# Variants of a minibinder against an Alistipes OsmC family protein

The target was an OsmC family protein from Alistipes.

Target sequence: MTEKVTLEIAPDGGYRILDGRTCDRMTPRELLLLAAARCAAETALMIMHKEQLTPRHFEITSSGSLTDEAAPIEPSFGSFHLVYRIECASEEEQAKAGRAVRLTQEKYCGMVRMLARIAPVTHETAVVTTQPAGA

Starting binder sequence: SQSQEDHEYMKAMYYTVADIFYASGDISALEELREMVRSSKEKAEREGNDYMVEKYEEVEKAIDEKIEELKAAS

The predicted pose of the binder on its target:
Amino acid sequence: MTEKVTLEIAPDGGYRILDGRTCDRMTPRELLLLAAARCAAETALMIMHKEQLTPRHFEITSSGSLTDEAAPIEPSFGSFHLVYRIECASEEEQAKAGRAVRLTQEKYCGMVRMLARIAPVTHETAVVTTQPAGA
Amino acid sequence: SQSQEDHEYMKAMYYTVADIFYASGDISALEELREMVRSSKEKAEREGNDYMVEKYEEVEKAIDEKIEELKAAS
């Protein structure tokens, strides 16, 4: 079974949960995925802003697959996967966004490091260039 | 507010992860988690949010108790 949370990230770092739920309607496992998505997005956005990149659109999905392992604990995650979807204005900005995600995943996001203590973490990045209409 | 909502879900998440690490007996992961909680507490202190400072102190104490229980059981 796979659980997931998807956020749309505003340029100022605010976020919206795409299924419209509020945090008080989420299970503890969903809150872990939310915190991971939010921390990763905030870190990636901070790095992008230092590179003077403001993405045109930013979504992040944090998902976890549950193990059915017989254990004395609650159902636990067997793996995590983060998907970053970022729209940029140019290929140069695509490269900056990709690097920001890589740095987030490999170095700067404490929540990603903490997830890795629970189970393997993977990620993928979908960075596209969009132009204003008529460009 | 977004900041207060962020604190509330971080607190709930810390308890959840502490339970996971406790169940696996991972003392070093609990110690690392405690440091993350301390960082969140420092942010709440800078905000003047005394309520959340107290709540994060409760999380720290819960983590400390889990660490001590694991050490006593080994």
């Amino acid at each position: 079974m796979t659980e997931k949370v998807t956020l749309e990230i505003a340029p100022d770092g605010g976020y919206r949960i795409l299924d419209g739920r509020t945090c008080d309607r989420m299970t503890p496992r969903e809150l872990l995925l939310l915190a991971a998505a939010r921390c990763a997005a905030e870190t990636a956005l901070m790095i992008m802003h230092k590179e003077q990149l403001t993405p045109r659109h930013f979504e992040i999905t944090s998902s976890g697959s549950l193990t059915d392992e017989a254990a004395p604990i609650e159902p636990s995650f067997g793996s995590f996967h983060l998907v970053y979807r970022i729209e940029c204005a140019s290929e140069e900005e695509q490269a900056k966004a990709g690097r920001a995600v890589r740095l987030t995943q490999e170095k700067y996001c404490g929540m990603v490091r903490m997830l890795a203590r629970i189970a393997p973490v993977t990620h993928e990045t979908a960075v596209v260039t969009t132009q204003p209409a008529g460009a | 507010s977004q900041s207060q909502e962020d604190h509330e879900y971080m607190k709930a998440m810390y308890y959840t992860v502490a339970d996971i690490f406790y169940a696996s007996g991972d003392i070093s992961a609990l110690e690392e988690l405690r440091e993350m909680v301390r960082s969140s507490k420092e942010k709440a202190e800078r905000e003047g949010n005394d309520y959340m400072v107290e709540k994060y102190e409760e999380v720290e104490k819960a983590i400390d108790e889990k660490i001590e229980e694991l050490k006593a059981a080994s």

All structures and binding effects described here were predicted by computation, not measured in a laboratory.

## T16G + D26W

The first mutant replaced the binder's Thr16, which rested against target Pro28, and Asp26, a loop residue salt-bridged to target Arg117. The calculation strongly disfavored the pair and gave no reliable binding geometry. Glycine tends to destabilize helices and tryptophan lacks a negative charge, so either mutation could have been responsible.

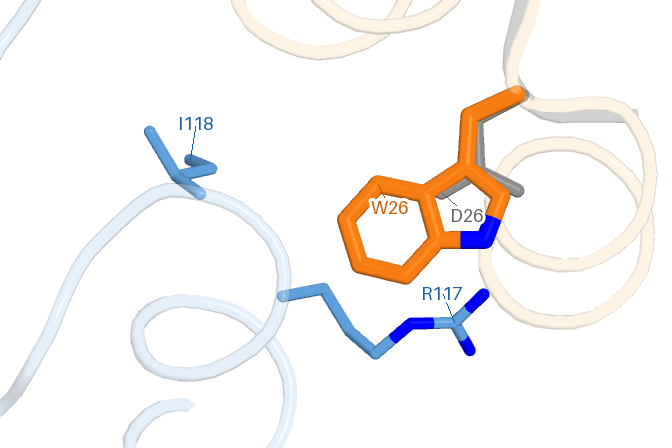
D26W overlaid on the earlier pose, with the old side chain gray, the new one orange, and target Arg117 and Ile118 blue. Only one of the repeated predictions is pictured each time, with dashes for its possible hydrogen bonds; the description keeps to bonds found in a majority of the models.

## D26A

D26A alone removed the binder carboxylate that paired with target Arg117. The modelled interaction became much weaker, and the binder could not be placed with confidence. Since alanine adds no bulk, the likely cause was loss of the salt bridge or of aspartate's influence on the loop's shape.

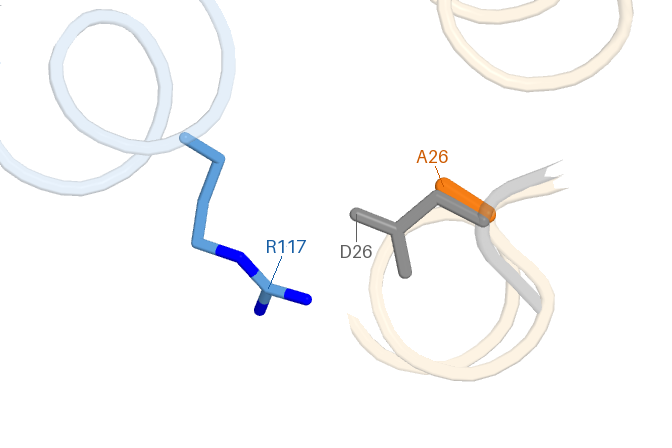
D26A overlaid on the earlier pose beside target Arg117.

## Q2M

Near the binder's N terminus, Gln2 lay against target Tyr15 and was changed to methionine. This was expected to reduce affinity sharply. No dependable complex emerged, and the original contact did not explain so large an effect.

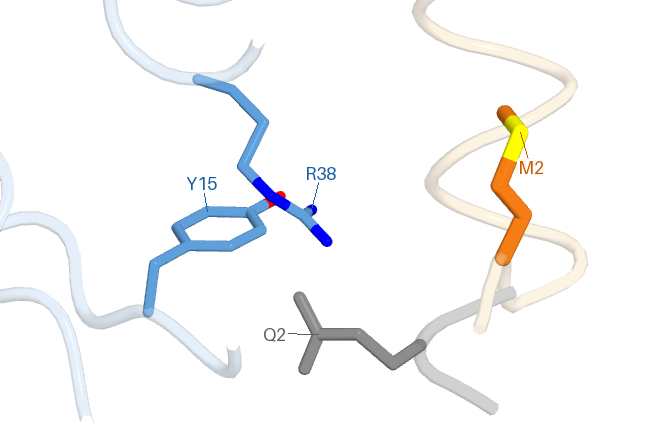
Q2M superimposed on the earlier pose near target Tyr15 and Arg38.

## E32F

Glu32, in the binder's second helix, formed another salt bridge to target Arg117. Phenylalanine in its place was heavily disfavored, leaving the binding geometry uncertain. An uncharged ring was probably a poor substitute for a carboxylate beside the target's arginines.

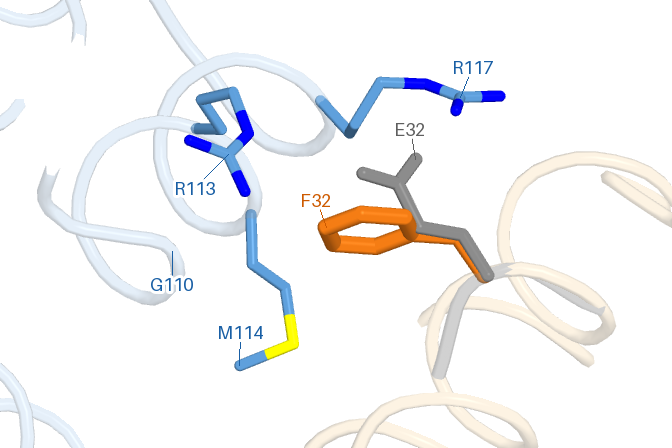
E32F overlaid on the earlier pose near target Arg113, Met114 and Arg117.

## S24K

Lysine replaced Ser24, a residue of the binder's first helix with no persistent target contact. The modelled interaction got stronger, and this mutant displaced the starting sequence as the best design so far. Lys24 only grazed target Arg117 and Ile118, so contacts offered little explanation; lysine's greater helix propensity may have helped.

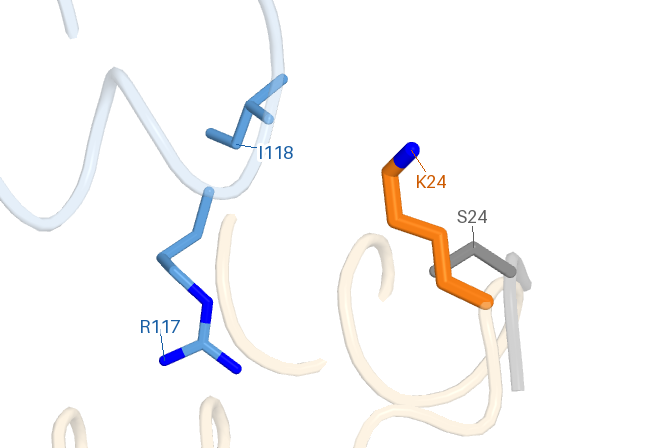
S24K beside target Arg117 and Ile118.

## M10V

The binder's Met10, in marginal contact with target Ala35, was shortened to valine. Predicted affinity fell, and methionine was kept. Val10 made no lasting target contact, and binder Gln2 left target Tyr15, although binder Glu32 gained contact with target Met114. Valine was probably too short to span the gap, and its β-branching suits helices less well.

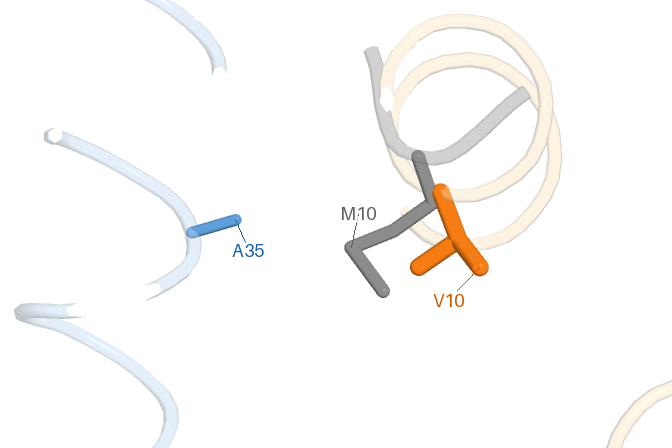
M10V near target Ala35.

## V17I + S28R

This mutant altered binder Val17, which touched target Leu32 and Met114, and binder Ser28, which hydrogen-bonded to target Arg117. The modelled interaction weakened greatly, with no trustworthy arrangement of the two chains. Arg28 may have repelled Arg117, or Ile17 may have fitted poorly; neither was tested alone.

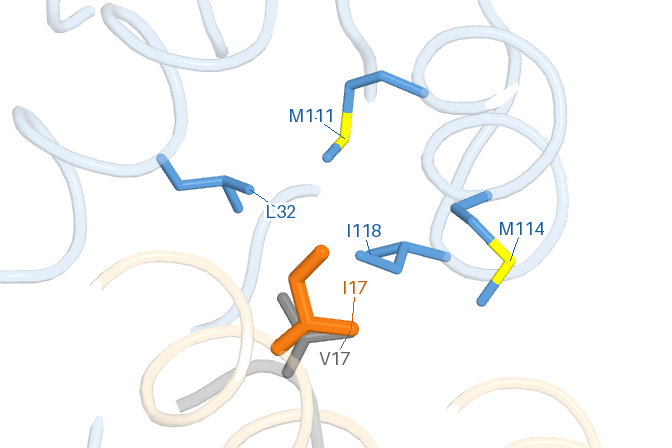
V17I among target Leu32, Met111, Met114 and Ile118.

## M13A

Met13, in the binder's first helix, contacted target Leu32, Ala35 and Met111 before being trimmed to alanine. The calculation strongly favored the mutation, which joined S24K in the best design so far.

Ala13 touched only Leu32, and binder Val17 lost contact with target Met114, but binder Met10 now settled against target Ala35 and Cys39. The bulky Met13 had perhaps kept the helix from seating well. A side chain with several contacts can still be too large for its site.

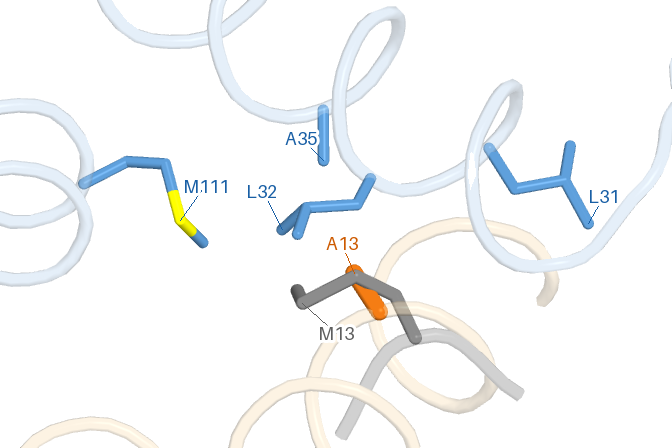
M13A facing target Leu31, Leu32, Ala35 and Met111.

## M10V alongside Ala13

M10V was tried again, now that binder Met10 reached target Ala35 and Cys39. It was again expected to reduce affinity and was dropped. Valine held neither contact, and binder Ala12 parted from target Leu31. Both backgrounds thus suggested a need for methionine's reach.

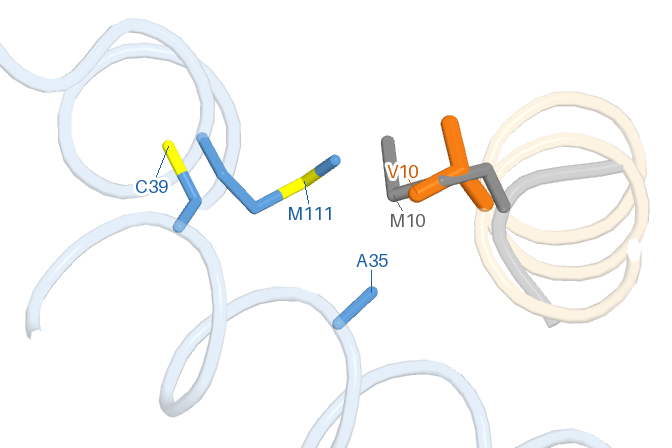
M10V near target Ala35, Cys39 and Met111.

## V17L + A23E

Binder Val17, now touching target Leu32 and Ile118, became leucine, while Ala23, which had no stable target contact, became glutamate. Together they strengthened the modelled interaction, and both were carried forward.

Leu17 nestled against target Leu32, Met111 and Met114, whereas Glu23 sat near the like-charged target Glu74. Fuller hydrophobic packing by leucine seemed the likelier explanation, but no mutant separated the two contributions.

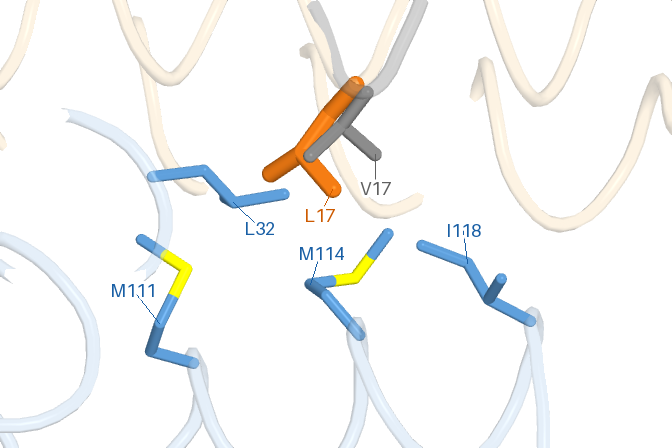
V17L among target Leu32, Met111, Met114 and Ile118.

## Y9L + A29L

Leucine replaced both binder Tyr9, which spanned target Tyr15, Cys23, Leu34, Ala35 and Arg38, and binder Ala29, which skimmed target Met114 and Arg117. Predicted affinity hardly moved, and the pair was not adopted.

Leu9 gave up Tyr15 and Cys23 but added target Leu31, while Leu29 leaned on Arg117. Binder Met10 traded Ala35 for target Met111, and binder Glu5 and Ala12 lost their contacts with Cys23 and Leu31, respectively. Gains and losses may have cancelled.

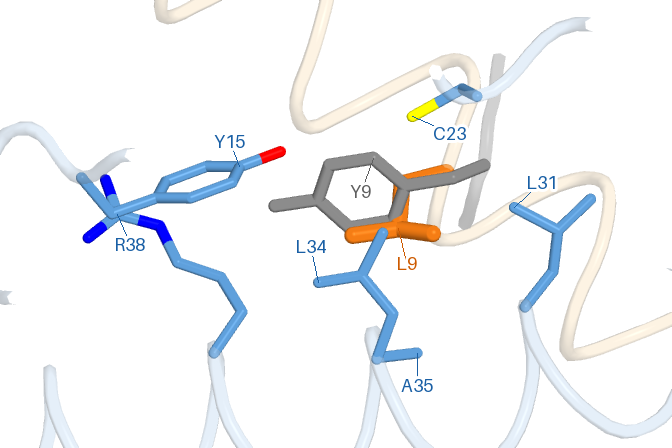
Y9L with target Tyr15, Cys23, Leu31, Leu34, Ala35 and Arg38.

## E5H + D26P

Two acidic binder residues were replaced: Glu5, which lay against target Cys23, and Asp26, the partner of target Arg117. The mutant was strongly disfavored and yielded no reliable complex. This agreed with the earlier Asp26 replacements, though histidine or proline's constraint on the loop could also have contributed.

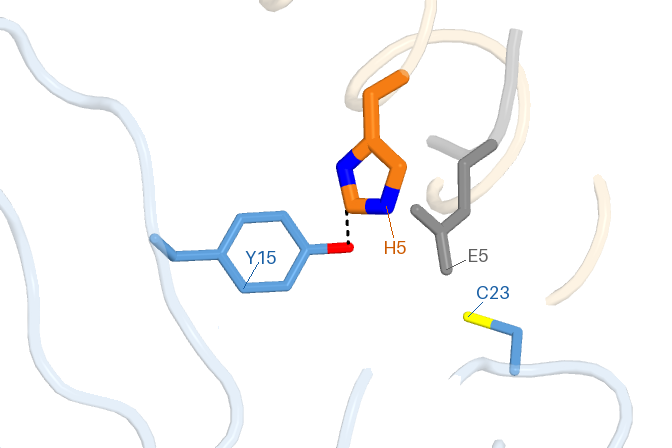
E5H near target Tyr15 and Cys23.

## M36Q

Met36, in the binder's second helix, covered target Gly110, Met111 and Met114. Changing it to glutamine left the modelled interaction about as strong, so methionine stayed. Gln36 still touched Gly110 and hydrogen-bonded to its backbone, which may have compensated for the lost packing against the two methionines.

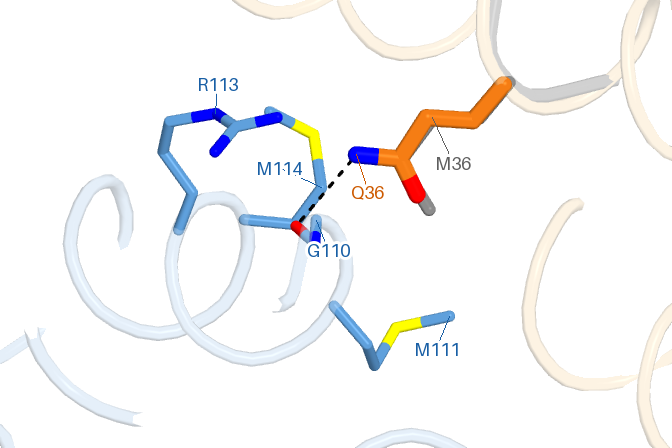
M36Q beside target Gly110, Met111, Arg113 and Met114.

## L33I

Binder Leu33, by now only brushing target Met114, was exchanged for isoleucine. The calculation showed no clear preference, and leucine was retained. Ile33 made fuller contact with Met114, but the two hydrophobic isomers apparently served equally well.

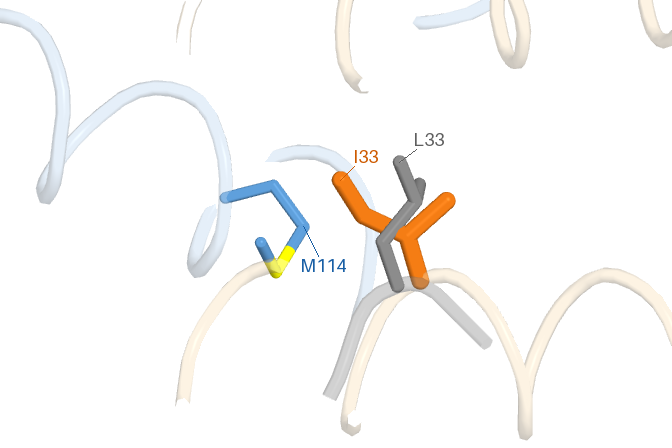
L33I next to target Met114.

## A29L

A29L alone enlarged the binder alanine that lightly touched target Met114 and Arg117. The modelled interaction got weaker, and the mutation was discarded. Leu29 pressed against Arg117, which lost its contact with binder Phe21 and its hydrogen bond to binder Ser28. Binder Met36 also separated from target Gly110.

Leucine probably crowded the arginine's other partners. The neutral result for Y9L + A29L suggested that a change elsewhere could offset this cost.

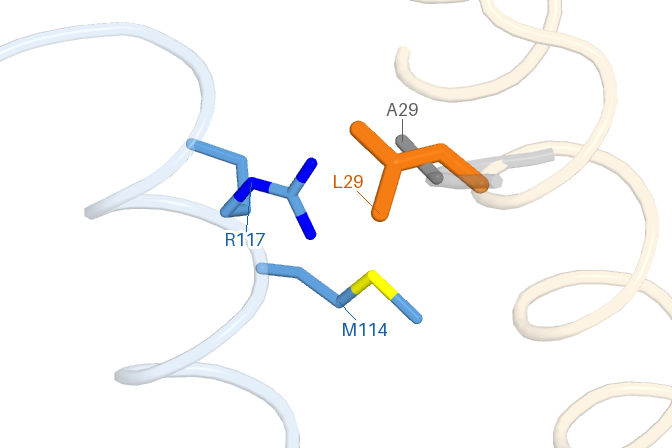
A29L beside target Met114 and Arg117.

## Y9I

Isoleucine replaced binder Tyr9, with its broad footprint on target Tyr15, Cys23, Leu34, Ala35 and Arg38. Expected affinity was essentially unchanged, and tyrosine remained. Ile9 kept Cys23, Leu34 and Ala35. Binder Asp6 and Thr16 gained packing against target Arg38 and Leu32, respectively, while binder Lys43 approached the like-charged Arg38. As with leucine, the aromatic ring appeared dispensable.

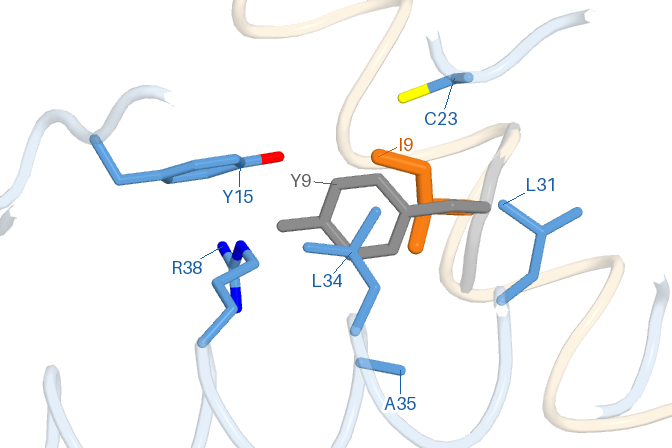
Y9I with target Tyr15, Cys23, Leu31, Leu34, Ala35 and Arg38.

## I20K

Binder Ile20, which rested on target Ile118, became lysine. The calculation rated the two about equally, and isoleucine was kept. Lys20 preserved the contact, presumably through the hydrocarbon portion of its side chain.

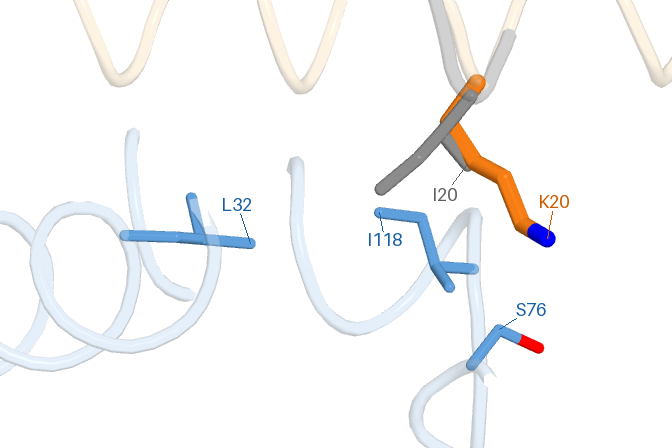
I20K near target Leu32, Ser76 and Ile118.

## S24K + M13A + V17L + A23E

The best design overall carried these four mutations. Its modelled interaction was far stronger than that of the starting binder, and its interface was predicted with confidence.

Final binder sequence: SQSQEDHEYMKAAYYTLADIFYEKGDISALEELREMVRSSKEKAEREGNDYMVEKYEEVEKAIDEKIEELKAAS

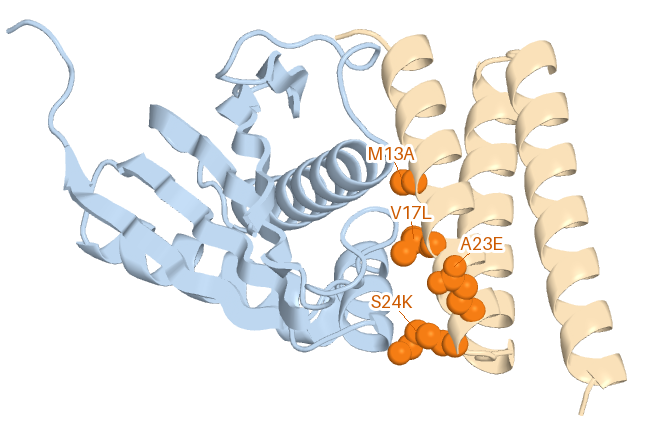
The whole final complex, with the target pale blue, the binder pale orange and the side chains that differ from the start as orange spheres.

## What this target wants from a binder

The predictions favored a first helix whose hydrophobic side chains were sized to the target surface: a long methionine at position 10 reaching target Ala35 and Cys39, and a small alanine at 13 against target Leu32. Leucine at 17, spanning target Leu32, Met111 and Met114, was also favored, though tested only together with Glu23. Lysine was preferred to serine at 24 despite little contact.

The calculations also favored surrounding target Arg117 with the binder's acidic Asp26 and Glu32, hydrogen-bonding Ser28 and aromatic Phe21, although Phe21 was never varied. Binder positions 9, 20, 33 and 36 were more tolerant, accepting replacements that preserved some packing.

The changes to avoid, by these predictions, were removing either acid beside Arg117, adding bulk at binder position 13 or at 29 alone, shortening Met10 to valine and, for unclear reasons, replacing Gln2 with methionine.